The starting design is an antibody Fv modelled against bacterial 7,8-dihydroneopterin aldolase. Its heavy chain (HC) sits mainly on a short helix of the target, while its light chain (LC) spans that helix and the loops nearby.

Target sequence: MVTGVDHIEIFGISGRGYHGVLESERVAGQDFSVDLILGVDRAGSRDSLADTVDYSVVAERAHAVLTGEPVDLIETVAERIVDACRDLPGISFMEVAVHKPEAPIAVPFRDVIVRIRREFR

Starting design: VH: EVQLVQSGAEVKKPGSSVKVSCKASGGIFINYWYSWVRQAPGQGLEWMGGIILLYDLTNYAQKFQGRVTITADESTSTAYMELSSLRSEDTAVYYCARYDLFDVNVPPSWGQGTLVTVSS VL: NFMLTQPHSVSESPGKTVTISCTRSSGKIEYYNVYWYQQRPGSAPTTVIYRYDKRASGVPDRFSGSIDSSSNSASLTISGLKTEDEADYYCQSYPSDGGIIVFGGGTKLTVL

In silico complex, binder last:
Amino acid sequence: MVTGVDHIEIFGISGRGYHGVLESERVAGQDFSVDLILGVDRAGSRDSLADTVDYSVVAERAHAVLTGEPVDLIETVAERIVDACRDLPGISFMEVAVHKPEAPIAVPFRDVIVRIRREFR
Amino acid sequence: EVQLVQSGAEVKKPGSSVKVSCKASGGIFINYWYSWVRQAPGQGLEWMGGIILLYDLTNYAQKFQGRVTITADESTSTAYMELSSLRSEDTAVYYCARYDLFDVNVPPSWGQGTLVTVSS
Amino acid sequence: NFMLTQPHSVSESPGKTVTISCTRSSGKIEYYNVYWYQQRPGSAPTTVIYRYDKRASGVPDRFSGSIDSSSNSASLTISGLKTEDEADYYCQSYPSDGGIIVFGGGTKLTVL
């Protein structure tokens, strides 16, 4: 029996974006990705998830934000993904991780990730 | 201070080509995006294309696609623009401009311009 | 594609303030860098404002840039107008997918 922590995870939503403060980022762009964790409302039976979260719509909206109008900060990208999905039924919380592995930082690194969590309802 | 010095004025016949150079000084050459902009007499500024040598990225305005070639040579710190199949409508001043890729506190800078006159 | 629309000309007396507008046809103005260039007759353009509101080195503080989200426009404001400010002024910005530059049509400033 699962209590209180059912969720849907969508990993690796990817696309080319132009987010960032530098001219290199705005002119050339770079590859970004997003991981999502969606809290599922636990009302009703486990056997009948008839009113389920439409994760295909969530993924499409997240991708549209990721590849959409550029902003300076990937924190803003993460907030906009939350805002784009806030009206969807069945989601109790959303965790968004925006990956910027090609960030123009002068030291060796693997990835830059901004992770936020927002409660719905 | 002028950091972009362009080649001199040229007079060309219709159907020929012109290649304008833009020699940069100051800064690291590959840390800039080099753009080419033209201005016909009495007209506004018109972007033709640009190059980021660091990323091997060259973009052209749709209007000039197929007629313009933009290149750069790091060893001489020089960007080039070549426009082929010249017509009288290509008579203009051609400018290079450069944009710092990595320093938000450096504004774009412009070359002095190169007049290209196309006449029979 | 998008357009940047500027008034064709503006004029004002010395010592007064003038504002030159630059209206973006699609995409929100605040999401793309805005540049302002001054071009005197017979001369190359020079940068006055970059990144919306930053003055280039050597540009007097009577030059300022701003944006207005409600009208989807950027503005170049010149206070304490001097005859040497007489020039053409161009705004510039980027599309959402980068890689190209779009200029406004230019504004001729006359100081009378």
């Amino acid at each position: 029996m699962v209590t209180g922590v059912d969720h849907i995870e969508i990993f690796g939503i990817s696309g080319r974006g132009y987010h960032g403060v530098l001219e290199s980022e705005r002119v050339a762009g770079q590859d970004f990705s997003v991981d999502l964790i969606l809290g599922v409302d636990r009302a009703g039976s486990r056997d009948s998830l008839a009113d389920t979260v439409d994760y295909s719509v969530v993924a499409e909206r997240a991708h549209a934000v990721l590849t959409g109008e550029p902003v300076d900060l990937i924190e803003t990208v993460a907030e906009r993904i939350v805002d784009a999905c806030r009206d969807l039924p069945g989601i109790s919380f959303m965790e968004v991780a925006v990956h910027k592995p090609e960030a123009p930082i002068a030291v060796p690194f693997r990835d830059v990730i901004v992770r936020i969590r927002r409660e719905f309802r | 201070e002028v950091q972009l010095v362009q080649s001199g004025a040229e007079v060309k016949k219709p159907g020929s080509s012109v290649k304008v150079s833009c020699k940069a000084s100051g800064g690291i050459f590959i840390n800039y995006w080099y753009s080419w902009v033209r201005q016909a007499p009495g007209q506004g500024l018109e972007w033709m294309g640009g190059i980021i040598l660091l990323y091997d990225l060259t973009n052209y305005a749709q209007k000039f696609q197929g007629r313009v070639t933009i290149t750069a040579d790091e060893s001489t710190s020089t960007a080039y623009m070549e426009l082929s199949s010249l017509r009288s409508e290509d008579t203009a001043v051609y400018y290079c401009a450069r944009y710092d890729l990595f320093d938000v506190n450096v504004p774009p800078s412009w070359g002095q311009g190169t007049l290209v006159t196309v006449s029979s | 594609n998008f357009m940047l629309t500027q008034p064709h000309s503006v004029s004002e007396s010395p010592g007064k303030t003038v504002t030159i507008s630059c209206t973006r046809s699609s995409g929100k103005i605040e999401y793309y860098n805005v540049y302002w260039y001054q071009q005197r007759p017979g001369s190359a353009p020079t940068t006055v404002i970059y990144r919306y509101d930053k003055r280039a080195s050597g540009v007097p503080d009577r030059f300022s840039g701003s944006i207005d989200s409600s009208s989807n426009s950027a503005s170049l404001t010149i206070s304490g107008l001097k005859t040497e400010d007489e020039a053409d002024y161009y705004c510039q910005s980027y599309p959402s997918d980068g890689g190209i530059i779009v200029f406004g049509g230019g504004t001729k400033l006359t100081v009378l």

All structures and binding outcomes here are computational estimates, and none has been measured. Residues are numbered sequentially along each chain, not by an antibody scheme, and antibody residues carry the prefix HC or LC.

At the outset, the backbone of HC L101 hydrogen-bonds to target E23 and S24, and LC Y35 and LC Y94 also bond to E23. HC W33, Y55 and L57 cover the helix at target S24, V27 and A28, while LC Y31 and Y32 reach the loop bearing target E69 and P70. Each mutant is made from, and compared with, the best design so far, called the parent.

What happens when S changes to K at LC position 96, in CDR-L3? Predicted affinity is higher, and this mutant becomes the parent. Serine only grazes target Y18 and P70, whereas lysine rests against target G68. The longer side chain probably helps by reaching loop surface that serine cannot.

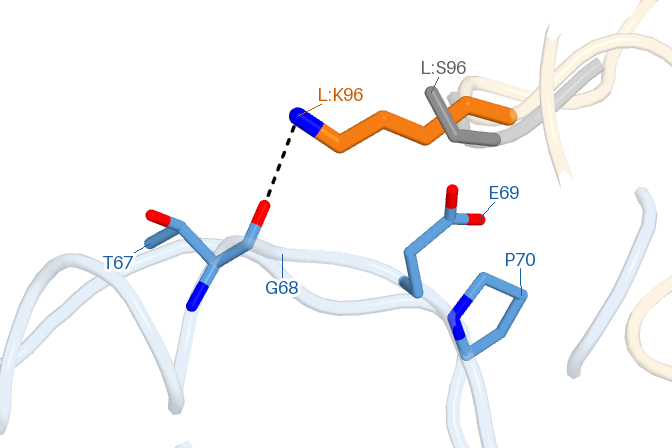
S to K at LC position 96, with the old side chain gray, the new one orange, and target T67, G68, E69 and P70 blue. Throughout, dashed lines are the polar contacts of just the one model drawn; a bond that most other predictions lack is treated as absent in the text.

How does Y to F at LC position 35, in CDR-L1, fare? It scores level with the parent and is not kept. Removing the hydroxyl removes a hydrogen bond to target E23, leaving the ring in marginal contact. That particular bond appears dispensable.

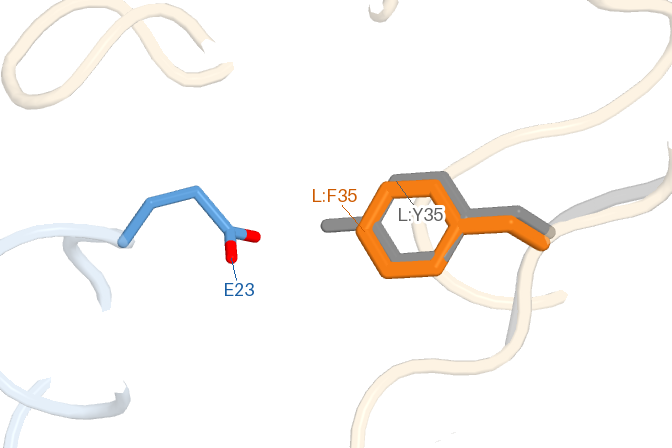
Y to F at LC position 35, beside target E23.

What follows from G to Y at LC position 98, in CDR-L3? The calculation disfavors it, so glycine stays. Glycine lightly brushes target Y18, R26 and V27, and tyrosine presses against Y18 and V27. However, HC L101 loses its backbone bond to target E23, and LC Y94 loses contact with V27. The added bulk may push neighboring loops out of place.

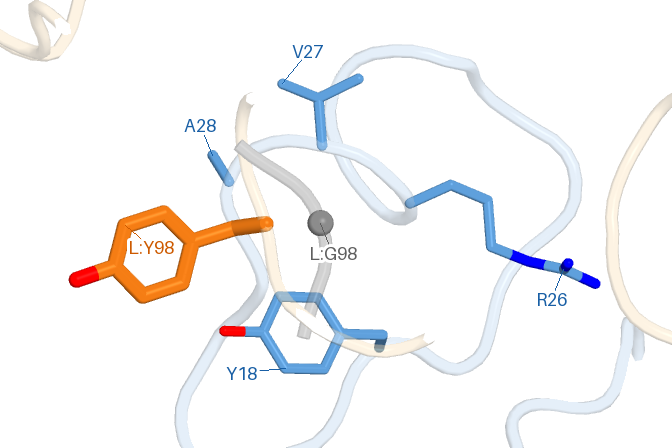
G to Y at LC position 98, with target Y18, R26, V27 and A28.

Does D to N at HC position 100, in CDR-H3, shift the prediction? Predicted affinity is essentially unchanged, and the parent stands. Both side chains hardly reach target E23, which may be why removing the negative charge matters so little.

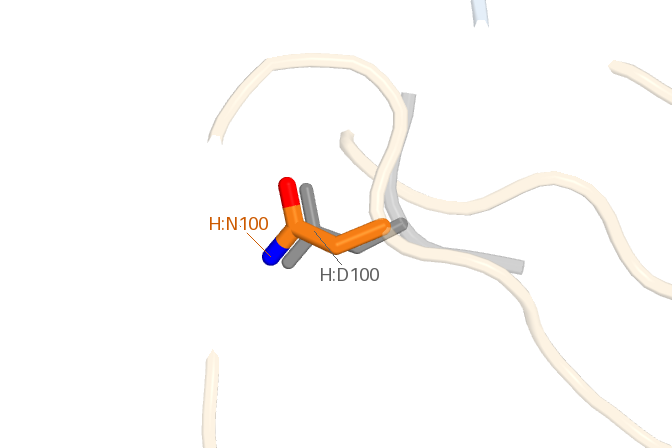
D to N at HC position 100, with no target residue near enough to show.

Where does V to L at HC position 104, in CDR-H3, rank? It comes out about even, and valine is retained. Leucine keeps the contact with target V21 and adds L22, while HC Y99 gains contact with target E23. LC R51 loses its hydrogen bond to the V21 backbone, so these effects may cancel.

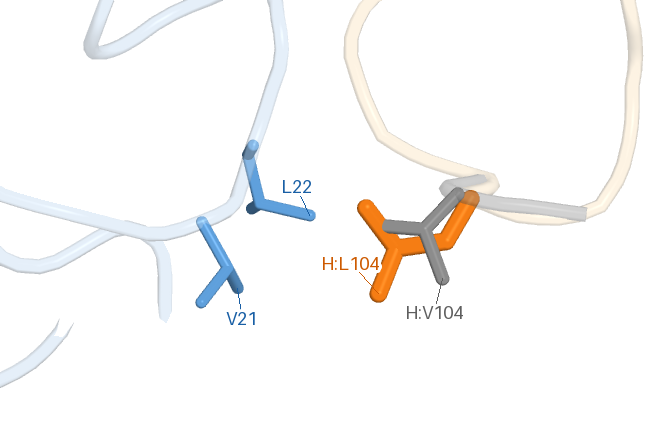
V to L at HC position 104, next to target V21 and L22.

What is the effect of N to E at LC position 33, in CDR-L1? The calculation is indifferent, and the change is set aside. Asparagine hydrogen-bonds to target E23, whereas glutamate gives up that bond and lies near the like charge of target D72. HC Y99 gains contact with E23, but the contacts do not clearly explain why the swap is tolerated.

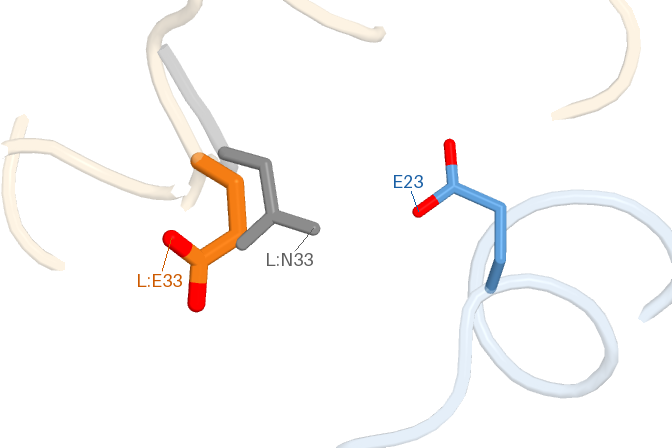
N to E at LC position 33, shown with target E23.

How does the design respond to L to N at HC position 101, in CDR-H3? The predicted loss is large, and leucine stays. Leucine lies against target S24 while its backbone bonds to E23 and S24. The mutant cannot be placed reliably on the target, so its contacts are unknown. Asparagine has the same backbone groups, which suggests that the nonpolar side chain helps hold them in position.

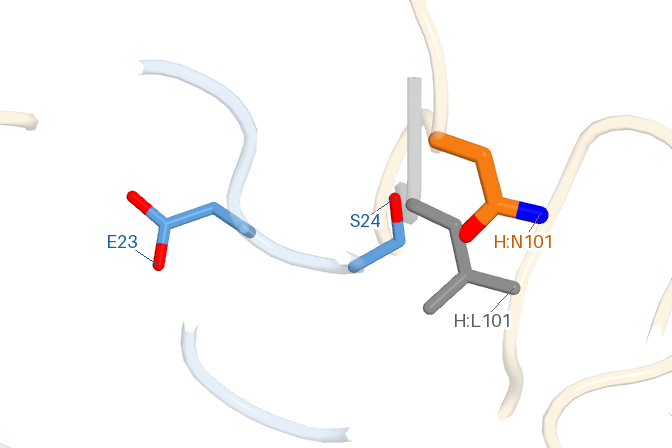
L to N at HC position 101, with target E23 and S24.

What about V to E at HC position 104? This mutant scores below the parent and is dropped. Valine sits against target V21, but glutamate only skims V21 and L22. LC N33 also loses its bond to target E23, although HC Y99 and LC Y32 gain contacts. Since leucine is tolerated here, a charged group probably suits this nonpolar patch poorly.

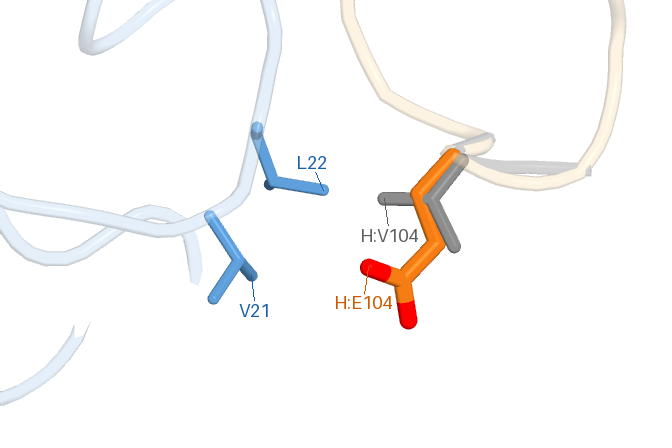
V to E at HC position 104, near target V21 and L22.

How does K to R at LC position 28, in CDR-L1, compare? There is no appreciable predicted gain or loss, so lysine remains. In the parent, lysine makes only glancing contact with target E69, while arginine bonds to it through its backbone, and HC Y99 gains contact with target E23. Lysine makes that backbone bond in the starting design, so it does not require arginine.

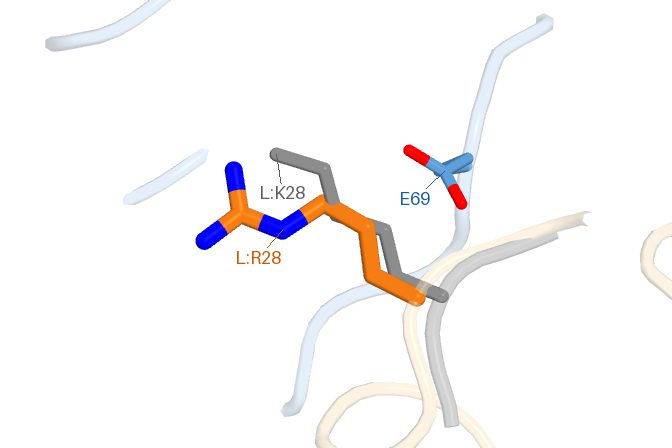
K to R at LC position 28, beside target E69.

What comes of N to F at LC position 33? The calculation favors it, and it is carried forward. The hydrogen bond to target E23 gives way to a ring lying against target R26, and HC Y99 again gains contact with E23. Glutamate here also loses the bond and brings the HC Y99 contact, without benefit, so the ring is the likely source of the gain. Aromatic faces often pair well with arginine.

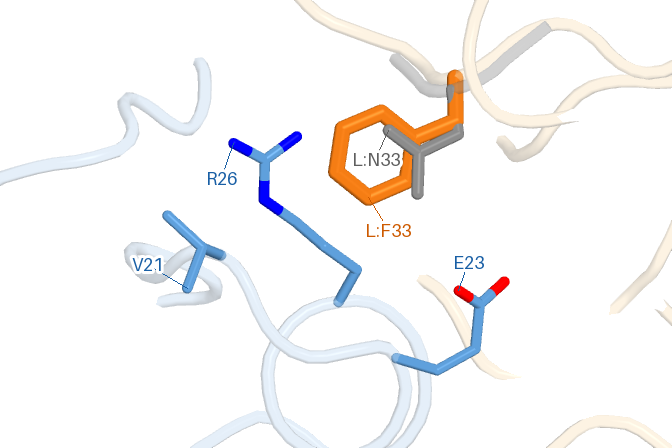
N to F at LC position 33, among target V21, E23 and R26.

What does Y to K at LC position 52, in CDR-L2, do? It brings a predicted gain and joins the parent. Neither residue touches the target consistently. Elsewhere, HC V104 and LC F33 gain contact with target V21, and LC Y32 with target E69, while LC K96 loses a hydrogen bond to the target T67 backbone. The effect may be indirect, and the contacts leave its cause open.

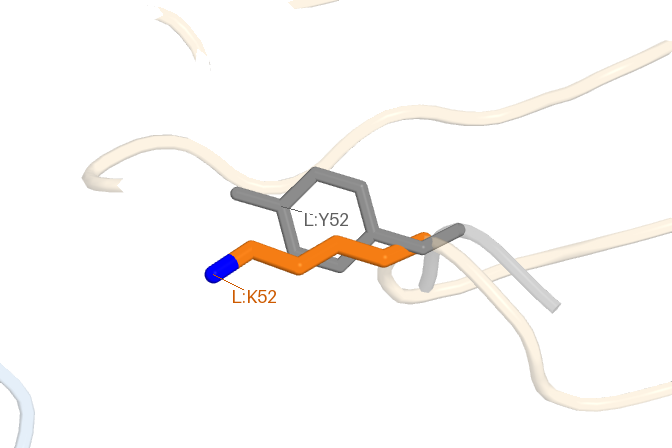
Y to K at LC position 52, with no target residue within drawing range.

How does Y to I at LC position 94, in CDR-L3, turn out? Predicted affinity is lower, and tyrosine is kept. Tyrosine hydrogen-bonds to target E23 and lies against E23 and V27, whereas isoleucine meets target R26 instead. HC I52 gains contact with V27, but LC R51 loses its salt bridge to E23. Weaker polar support for that glutamate may account for the loss.

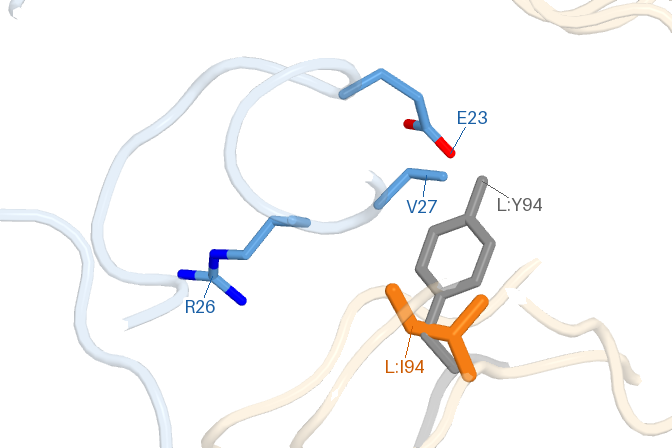
Y to I at LC position 94, with target E23, R26 and V27.

And K to R at LC position 96? The two score about alike, so lysine stays. Both rest on target G68 and E69, though with arginine LC Y32 no longer lies against E69. Either long, positive side chain seems to suit this acidic loop.

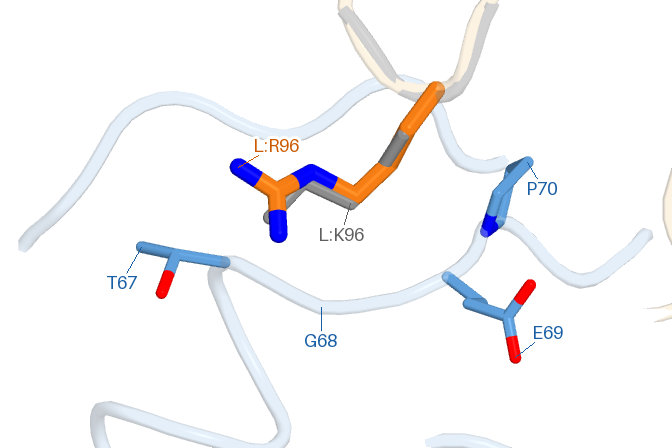
K to R at LC position 96, along target T67, G68, E69 and P70.

What results from I to W at HC position 52, in CDR-H2? The mutant scores far below the parent and is discarded. Isoleucine scarcely meets target V27 and A28, while tryptophan presses on S24 and V27. HC L101 and LC R51 add contacts, but HC Y55, L57 and Y99 lose theirs with target S24, A28 and E23, respectively. The large ring probably crowds its neighbors off the helix.

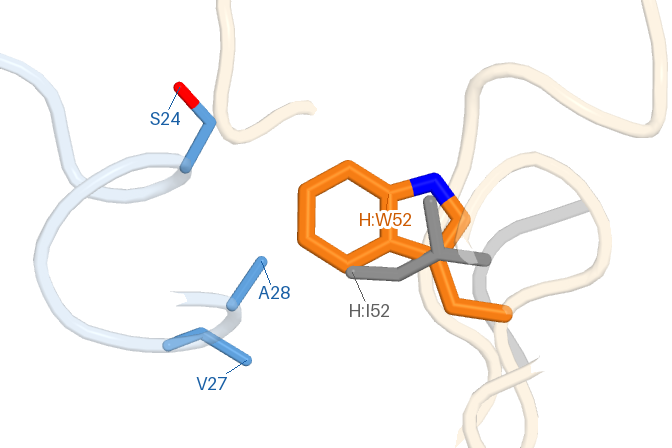
I to W at HC position 52, with target S24, V27 and A28.

Where does Y to H at LC position 94 land? It is disfavored by the calculation, and the parent stands. Histidine preserves the hydrogen bond to target E23 but not the close fit against E23 and V27. The LC R51 salt bridge, the LC D97 backbone bond to target Y18 and the packing of LC Y32 against target E69 also go, while HC I52 gains contact with V27. Taken with isoleucine, this suggests that the position needs tyrosine's larger ring, and that a hydrogen bond alone is not enough.

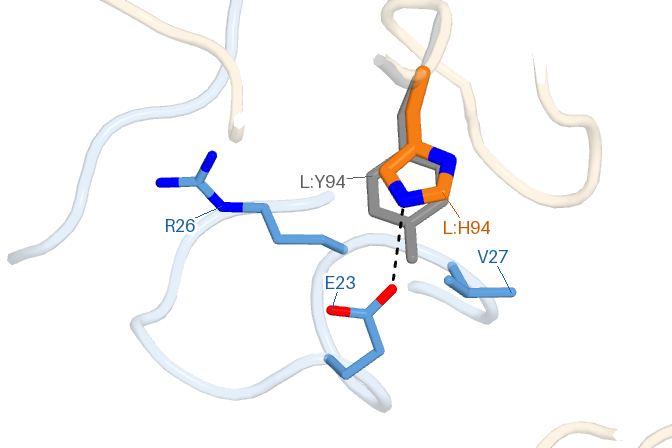
Y to H at LC position 94, beside target E23, R26 and V27.

The best design overall carries three LC changes: S to K at position 96, N to F at position 33 and Y to K at position 52. Its predicted affinity is far higher than that of the start, and its interface is modelled with confidence.

Final design: VH: EVQLVQSGAEVKKPGSSVKVSCKASGGIFINYWYSWVRQAPGQGLEWMGGIILLYDLTNYAQKFQGRVTITADESTSTAYMELSSLRSEDTAVYYCARYDLFDVNVPPSWGQGTLVTVSS VL: NFMLTQPHSVSESPGKTVTISCTRSSGKIEYYFVYWYQQRPGSAPTTVIYRKDKRASGVPDRFSGSIDSSSNSASLTISGLKTEDEADYYCQSYPKDGGIIVFGGGTKLTVL

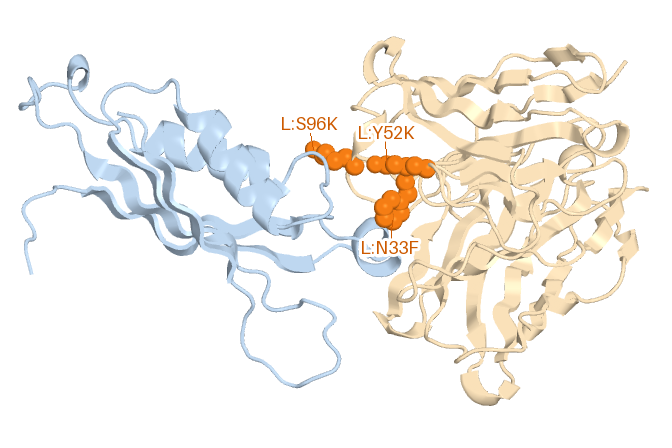
The whole final complex, with the target pale blue, the antibody pale orange and the side chains that differ from the start as orange spheres.

Against this target, the predictions favor a binder that fits closely over the helix from E23 to A28 and also reaches the loop at G68 and E69. Leucine at HC 101 and tyrosine at LC 94 appear to carry the core, with LC R51 pairing with target E23. Around them, the calculation prefers an aromatic ring at LC 33 against target R26, a long positive side chain at LC 96, a nonpolar one at HC 104 against target V21, and lysine over tyrosine at LC 52. It disfavors large rings at HC 52 and LC 98, a negative charge at HC 104, asparagine at HC 101, and isoleucine or histidine at LC 94. In these models, new contacts are a poor trade when they displace the ones already holding the helix.